# Mutational analysis of a minibinder against ribonuclease VapC

The target was the bacterial ribonuclease VapC, with the sequence: MQARGLIDTGAILALLDADDRWHERCREAFESLRLPLATTPAILAEVFHLLGDHPRDVAATWRFLRSGAVTLLPVTDADSGAMEALMKRYRDRPMDFADATLVHLAEREKLTTILTVDHADFETYRIGKRKRFRVVPTR

The starting minibinder had the sequence: MSRRRSSGSGSRRRNEEDILRIIIRAYDHFLPEELPNVPPEGEEAEQLERMLRRYEELKRELEQ

Predicted starting complex, target first:
């Protein structure tokens, strides 16, 4: 199965932490989506950085990542020009590198749905020239 | 993207069983809709077969 959507750092952390204020809404959105969801190594670096190194948290995160629910897609030298262009396009609302990998992946893989808690950013970003993300959970 | 705080105050509530249940419920929801439309061969069929193996493995892990 090809990827059916994207997932970012905040949504992953929200799913992993029952006390996160977005946990229930991310869980409901995740359970309604078709799997797998794509992400990138840059997103995972952020997840593990913010998660910390507590063994229970690390184990739960790896269980999620290896479950088949998420597919890790590469970003290589061939993508670097597009990544630079995205960060230049959004320099006045600075786009971090991890977000740039997702926006580029959406165009490269022809995906439009993203599971995120950062509605302001992903409602602003465009896929290619004009396409909008379908941002879940809504609101 | 807004950076998440690293405080992790709820870490004791994250565990492998809770995330497994969430993943299994997502599979339960969409797999019945996918199976009738799967081509009988090719890369898409192989990917679905791997996904089905993972899904069954997850269910067995939760039962133990």
């Amino acid at each position: 199965m090809q990827a059916r959507g994207l997932i970012d750092t905040g949504a992953i952390l929200a799913l992993l932490d029952a006390d996160d204020r977005w946990h229930e809404r991310c869980r409901e959105a995740f359970e309604s989506l078709r799997l797998p969801l794509a992400t990138t190594p840059a997103i995972l670096a952020e997840v593990f950085h913010l998660l910390g190194d507590h063994p229970r948290d690390v184990a739960a995160t790896w269980r999620f990542l290896r479950s088949g629910a998420v597919t890790l897609l590469p970003v290589t030298d061939a993508d670097s020009g597009a990544m630079e262009a995205l960060m230049k396009r959004y320099r006045d609302r600075p786009m971090d590198f991890a977000d740039a990998t997702l926006v580029h992946l959406a165009e490269r893989e022809k995906l439009t749905t993203i599971l995120t808690v950062d509605h302001a950013d992903f409602e602003t970003y465009r896929i290619g020239k004009r396409k909008r993300f379908r941002v879940v959970p809504t609101r | 993207m807004s950076r998440r705080r690293s405080s992790g105050s709820g870490s004791r509530r994250r565990n492998e069983e809770d995330i497994l249940r969430i993943i299994i419920r997502a599979y339960d929801h969409f797999l019945p809709e996918e199976l009738p439309n799967v081509p009988p061969e090719g890369e898409e069929a192989e990917q679905l077969e791997r996904m089905l193996r993972r899904y069954e493995e997850l269910k067995r892990e939760l039962e133990q």

All structures and binding outcomes described here were computed, and none was measured.

## Helix contacts around target residues 30–35 and 66–67

Under Arg54Asp, binding was predicted to be worse than for the starting design, which served as the reference until a mutant improved on it. Arg54, in binder helix 2, had hydrogen-bonded to the backbone of target Arg66 and rested against target Ser67. The mutant could not be placed reliably, but a short aspartate that donates no side-chain hydrogen bond would presumably lose this link.

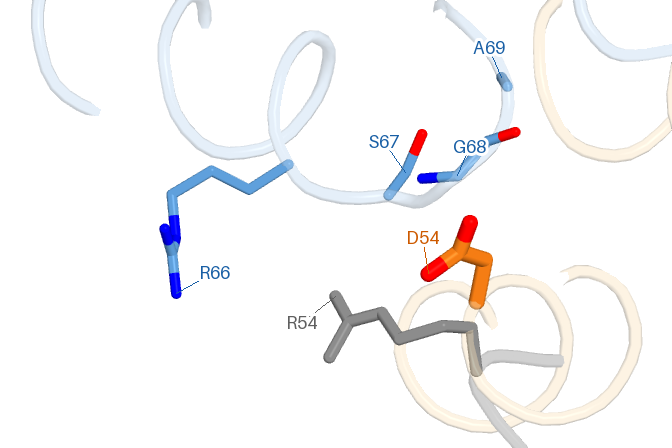
Arg54Asp is overlaid on the reference pose, with the old side chain in gray, the new one in orange and target Arg66, Ser67, Gly68 and Ala69 in blue. Throughout, dashed lines are the polar contacts of just the one model drawn; the discussion ignores those that don't recur across predictions.

Once Glu34Asp was made, the binder was expected to grip more loosely than the reference. Glu34, in helix 1, had formed salt bridges with target Arg4 and Arg34 and touched target Met1. Aspartate keeps the charge but is one methylene shorter and less suited to a helix. Without a dependable model of the complex, the cause remained open.

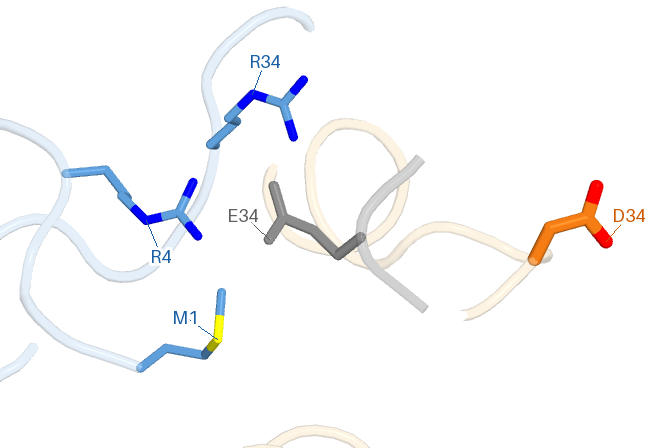
Glu34Asp is overlaid on the reference pose beside target Met1, Arg4 and Arg34.

The Ala26Gly mutant was computed as likely looser than the reference. Ala26, in helix 1, had nestled against target Phe30, Glu31 and Leu35. The new arrangement was uncertain, although removing the methyl group could both leave a gap and make the helix more flexible.

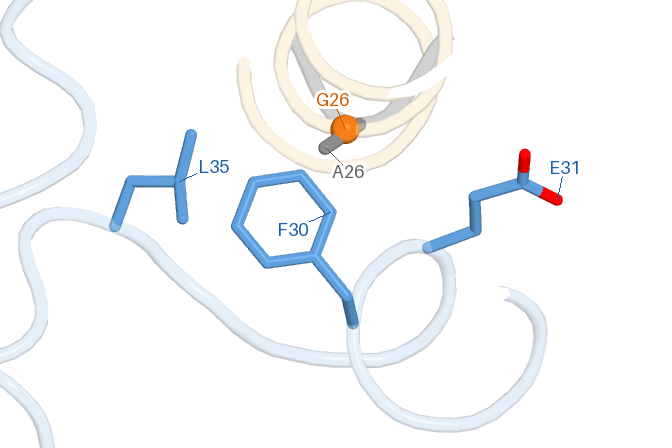
Ala26Gly is shown with target Phe30, Glu31 and Leu35.

Under Gln47Met+Leu58Ser, predicted binding was worse. In helix 2, Gln47 had hydrogen-bonded to the backbone of target Met1, and Leu58 had leaned on target Ser67. Methionine lacks the amide and serine offers little nonpolar surface, so either could have been responsible. The mutant's own contacts were unresolved.

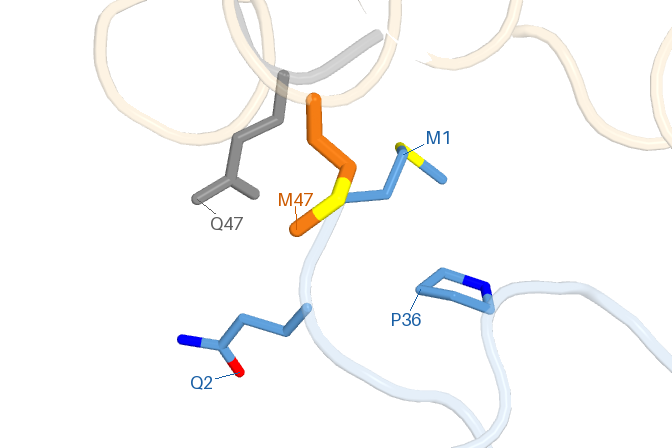
Gln47Met is overlaid on the reference pose near target Met1, Gln2 and Pro36.

With Arg4Gln+Ile19Thr+Gln47Glu in place, the binder was expected to hold the target more loosely. Binder Arg4, in the N-terminal loop, had paired with target Asp20, while Ile19 in helix 1 had lain against target Leu16, Arg63 and Phe64. No reliable complex emerged. The lost charge, a polar threonine at a largely hydrophobic site and the missing amide donor at position 47 were all possible causes.

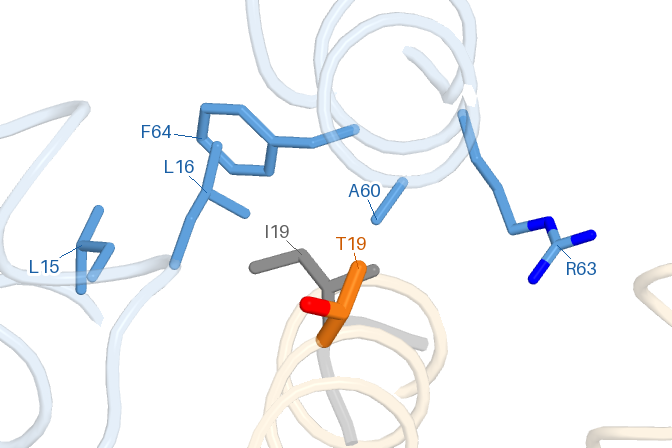
Ile19Thr is shown with target Leu15, Leu16, Ala60, Arg63 and Phe64.

## The target's N-terminus and the face of helix 1

The Glu44Ser mutant was computed as likely on par with the reference and was not retained. Glu44, in helix 2, had only grazed target Met1, and serine made no lasting contact. The salt bridges to target Arg4 and Arg34 passed from binder Glu34 to Glu43, suggesting that another acidic residue could serve this basic patch.

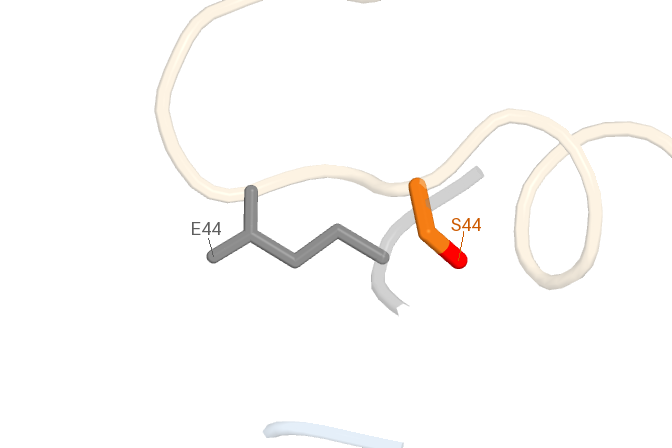
Glu44Ser is shown with no target residue close enough to be drawn.

Under Ile22Trp+Leu48Asp, modelled binding was worse. Ile22, in helix 1, had fitted against target Arg27 and Phe30, and Leu48, in helix 2, against target Met1. The mutant's placement was doubtful. Tryptophan may have crowded the first site, or aspartate may have put a charge where a nonpolar group was needed.

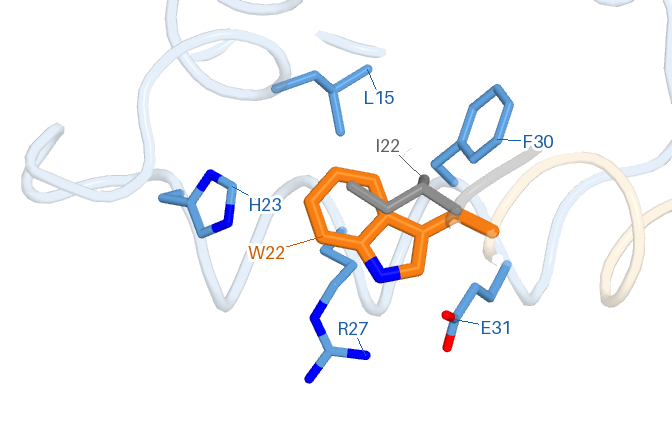
Ile22Trp is shown with target Leu15, His23, Arg27, Phe30 and Glu31.

Once Ser11Gly+Phe30His was introduced, the predicted grip was looser than that of the reference. Loop residue Ser11 had scarcely reached target Arg56, whereas binder Phe30, in helix 1, had covered target Arg34 and Leu35. The smaller, more polar histidine may have suited that surface less well, but no trustworthy structure was obtained and the glycine's effect could not be separated.

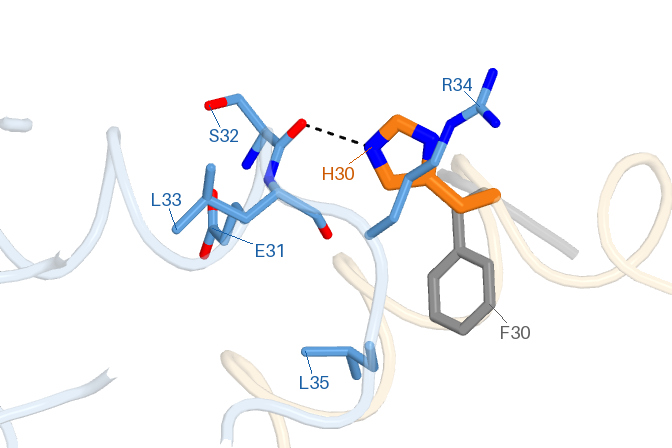
Phe30His is shown with target Glu31, Ser32, Leu33, Arg34 and Leu35.

## The binder's N-terminal loop

The Arg3Lys+Met51Ser mutant was computed as likely comparable to the reference, which stayed unchanged. In the loop, Lys3 kept only a trace of the contact between Arg3 and target Leu50, and in helix 2, Ser51 lost the contact with target Met1. Binder Glu34 also lost its salt bridges, so broken ion pairs alone seemed insufficient to explain the Glu34Asp result.

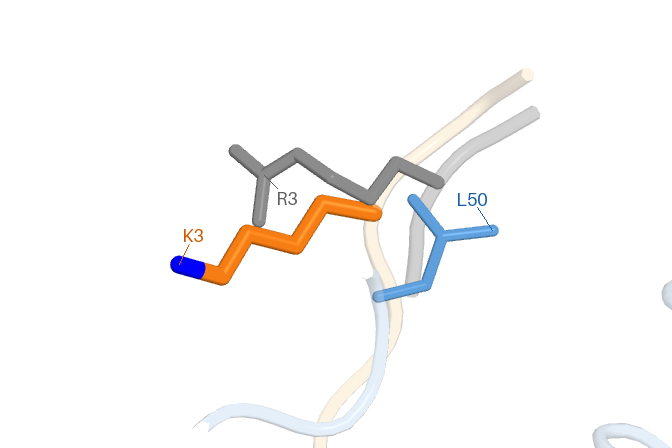
Arg3Lys is shown near target Leu50, with the reference binder overlaid on the new pose.

Under Arg4Phe, binding was predicted to be better, and this mutant became the reference. The loop residue exchanged its salt bridge with target Asp20 for packing against target Asp17 and Leu51. Elsewhere, binder Arg12 gained contact with target Arg56, and Met51 with target Leu35. Covering nonpolar surface with a ring plausibly outweighed an ion pair, for which water competes.

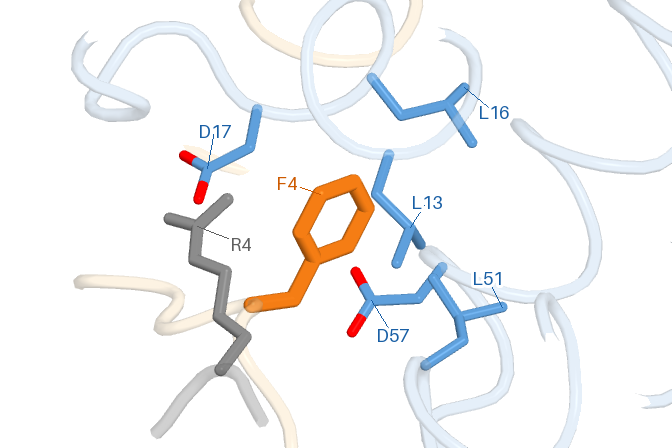
Arg4Phe is shown with target Leu13, Leu16, Asp17, Leu51 and Asp57, with the earlier binder overlaid on the new pose.

## Helix 1 and the surface around target Arg63

With His29Asn+Phe30His added, the binder was expected to grip far more loosely than the new reference. In helix 1, His29 had met target Ser32, and Phe30 had met target Met1, Arg34 and Leu35. The complex could not be modelled with confidence. This second setback involving Phe30His suggested a need for a large hydrophobic ring, although neither mutant isolated that mutation.

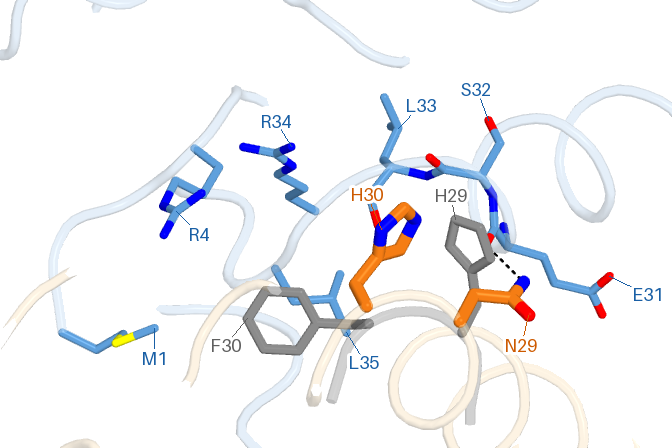
His29Asn and Phe30His are shown with target Met1, Arg4 and the stretch from Glu31 to Leu35.

The Ile22Asp+Met51Tyr+Arg54Asn mutant was computed as likely far looser than the reference. Ile22 had contacted target Arg27 and Phe30, while in helix 2, Met51 had contacted target Leu35 and Arg54 target Ser67. The mutant adopted no convincing position. An aspartate beside target Phe30 could be costly to bury, even with an arginine nearby, but the other mutations may have contributed.

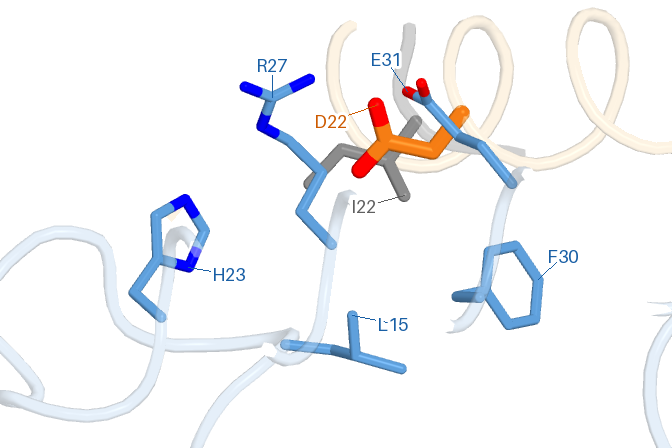
Ile22Asp is shown with target Leu15, His23, Arg27, Phe30 and Glu31.

Under Arg12Trp+Glu16Arg+Ile22His, predicted binding was far worse. Trp12 kept the loop's contact with target Arg56, and His22 kept those with target Arg27 and Phe30 while adding a hydrogen bond to target Glu31. However, where Glu16 of helix 1 had touched target Ala60, Arg16 lay close to the like charge of target Arg63. The binder shifted: Leu20 left target Arg63, and Ile23 traded target Phe64 and Ser67 for Phe30 and Ala69. Repulsion and disturbed packing may have outweighed the new hydrogen bond.

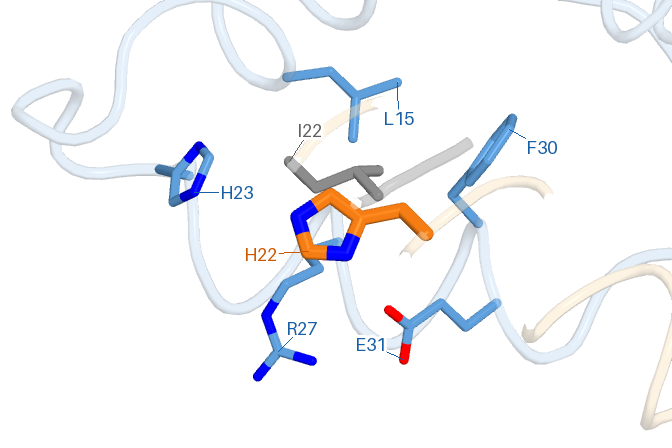
Ile22His is shown with target Leu15, His23, Arg27, Phe30 and Glu31.

Once Ser2Glu+Ser6Tyr+Glu61Trp was made, the expected grip was far looser. In the loop, Ser2 had only brushed target Leu50 and Ser6 had no stable partner, whereas Glu61, in helix 2, had formed a salt bridge with target Arg63. Losing that pair was a candidate explanation, but the mutant's geometry was unreliable and the loop mutations could not be excluded.

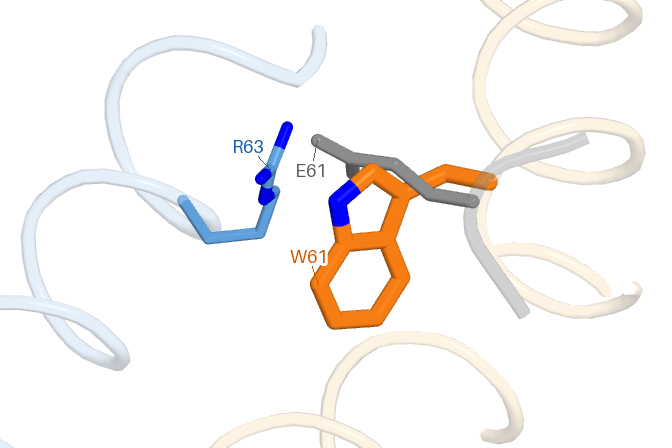
Glu61Trp is shown beside target Arg63.

The Glu16Trp+Phe30Trp+Glu44Trp mutant was computed as likely tighter than the reference and replaced it. Position 16 moved from target Ala60 to Arg63 and Phe64, and Trp30 stayed on target Arg34 and Leu35. Trp44 turned a marginal position into one that lay against target Gln2, Arg4 and Pro36. The binder shifted, its Arg3 gaining a salt bridge with target Asp118 as Ile19 lost target Leu15 and Leu20 lost target Arg63. The broad indole rings probably covered more surface, though none could be credited alone.

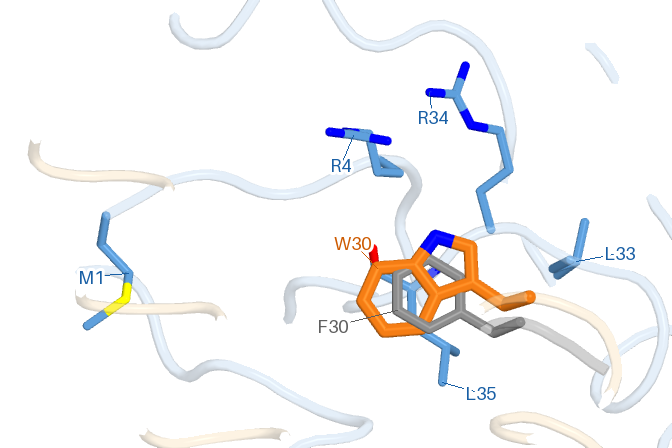
Phe30Trp is shown with target Met1, Arg4, Leu33, Arg34 and Leu35.

## The loop and its junction with helix 1

Under Met1Ile+Phe4Leu+Glu61Phe, predicted binding was essentially unaffected, and the reference was kept. Binder position 1 still had no steady partner, and Leu4 lost the contacts of Phe4 with target Thr9 and Leu50. Phe61 rested on target Arg63 in place of the salt bridge. As the binder shifted, Ile19 regained target Leu15 and Leu20 regained target Arg63, perhaps compensating. Neither Phe4 nor the charge of Glu61 appeared indispensable in this background.

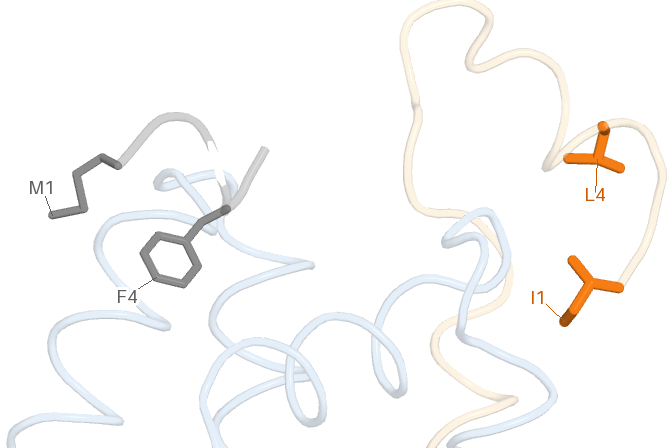
Phe4Leu and Met1Ile are shown with the reference binder overlaid on the new pose and no target residue close enough to be drawn.

Once Asn15Pro+Trp16Thr was made, the binder was expected to grip more tightly, and both mutations were carried forward. At the start of helix 1, Asn15 had made no persistent contact, whereas Pro15 sat against target Arg56. Thr16 gave up the tryptophan's packing on target Arg63 and Phe64 and merely skimmed the surface. Meanwhile, binder Ile19 gained target Leu15 and Ala60, and Tyr27 gained a hydrogen bond to the backbone of target Ala69. Proline is well tolerated in a helix's first turn and, with a smaller neighbour, may have let the helix settle more closely.

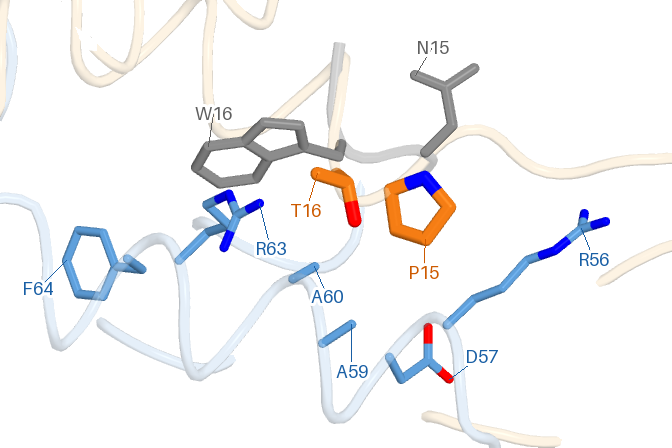
Asn15Pro and Trp16Thr are shown with target Arg56, Asp57, Ala59, Ala60, Arg63 and Phe64.

## The interface as a whole

The best design carried Arg4Phe+Asn15Pro+Glu16Thr+Phe30Trp+Glu44Trp and was predicted to bind far better than the starting design, with a confidently modelled interface. Its sequence was: MSRFRSSGSGSRRRPTEDILRIIIRAYDHWLPEELPNVPPEGEWAEQLERMLRRYEELKRELEQ

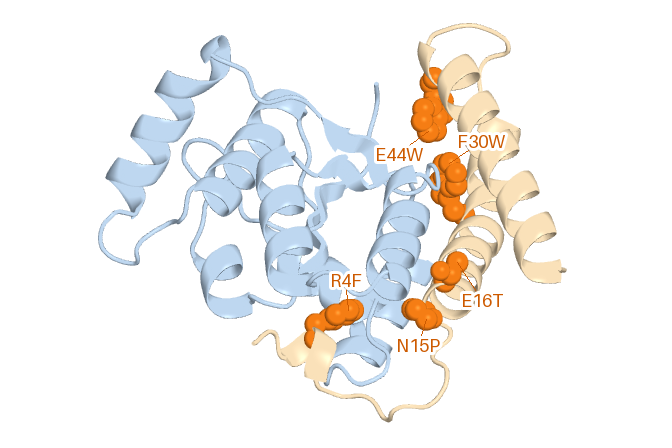
The whole final complex is shown with the target in pale blue, the binder in pale orange and side chains that differ from the start as orange spheres.

The predictions favored a hydrophobic face on helix 1: branched Ile19, Ile22 and Ile23 and small Ala26 against target Leu15, Leu16, Phe30 and Phe64, followed by aromatic Tyr27 and Trp30 around target Leu35. Hydrogen bonds to the target backbone bordered this face, from binder Tyr27 to Ser67 and Ala69, His29 to Glu31, Gln47 to Gln2, and Arg54 to Arg66. Binder Glu34 and Glu61 paired with target Arg4 and Arg63, although some mutants lost these bridges without a net penalty.

The models also favored proline and threonine together at binder positions 15 and 16 and, as part of a combination, tryptophan at 44 against target Gln2 and Pro36. Phenylalanine at 4 helped when introduced but was not among the final contacts. The clearest changes to avoid were aspartate at 34 or 54 and glycine at 26, each unfavorable alone. Combined mutants argued less directly against polar residues at 19, 22 and 30, excess bulk at 22, and a positive charge at 16 facing target Arg63.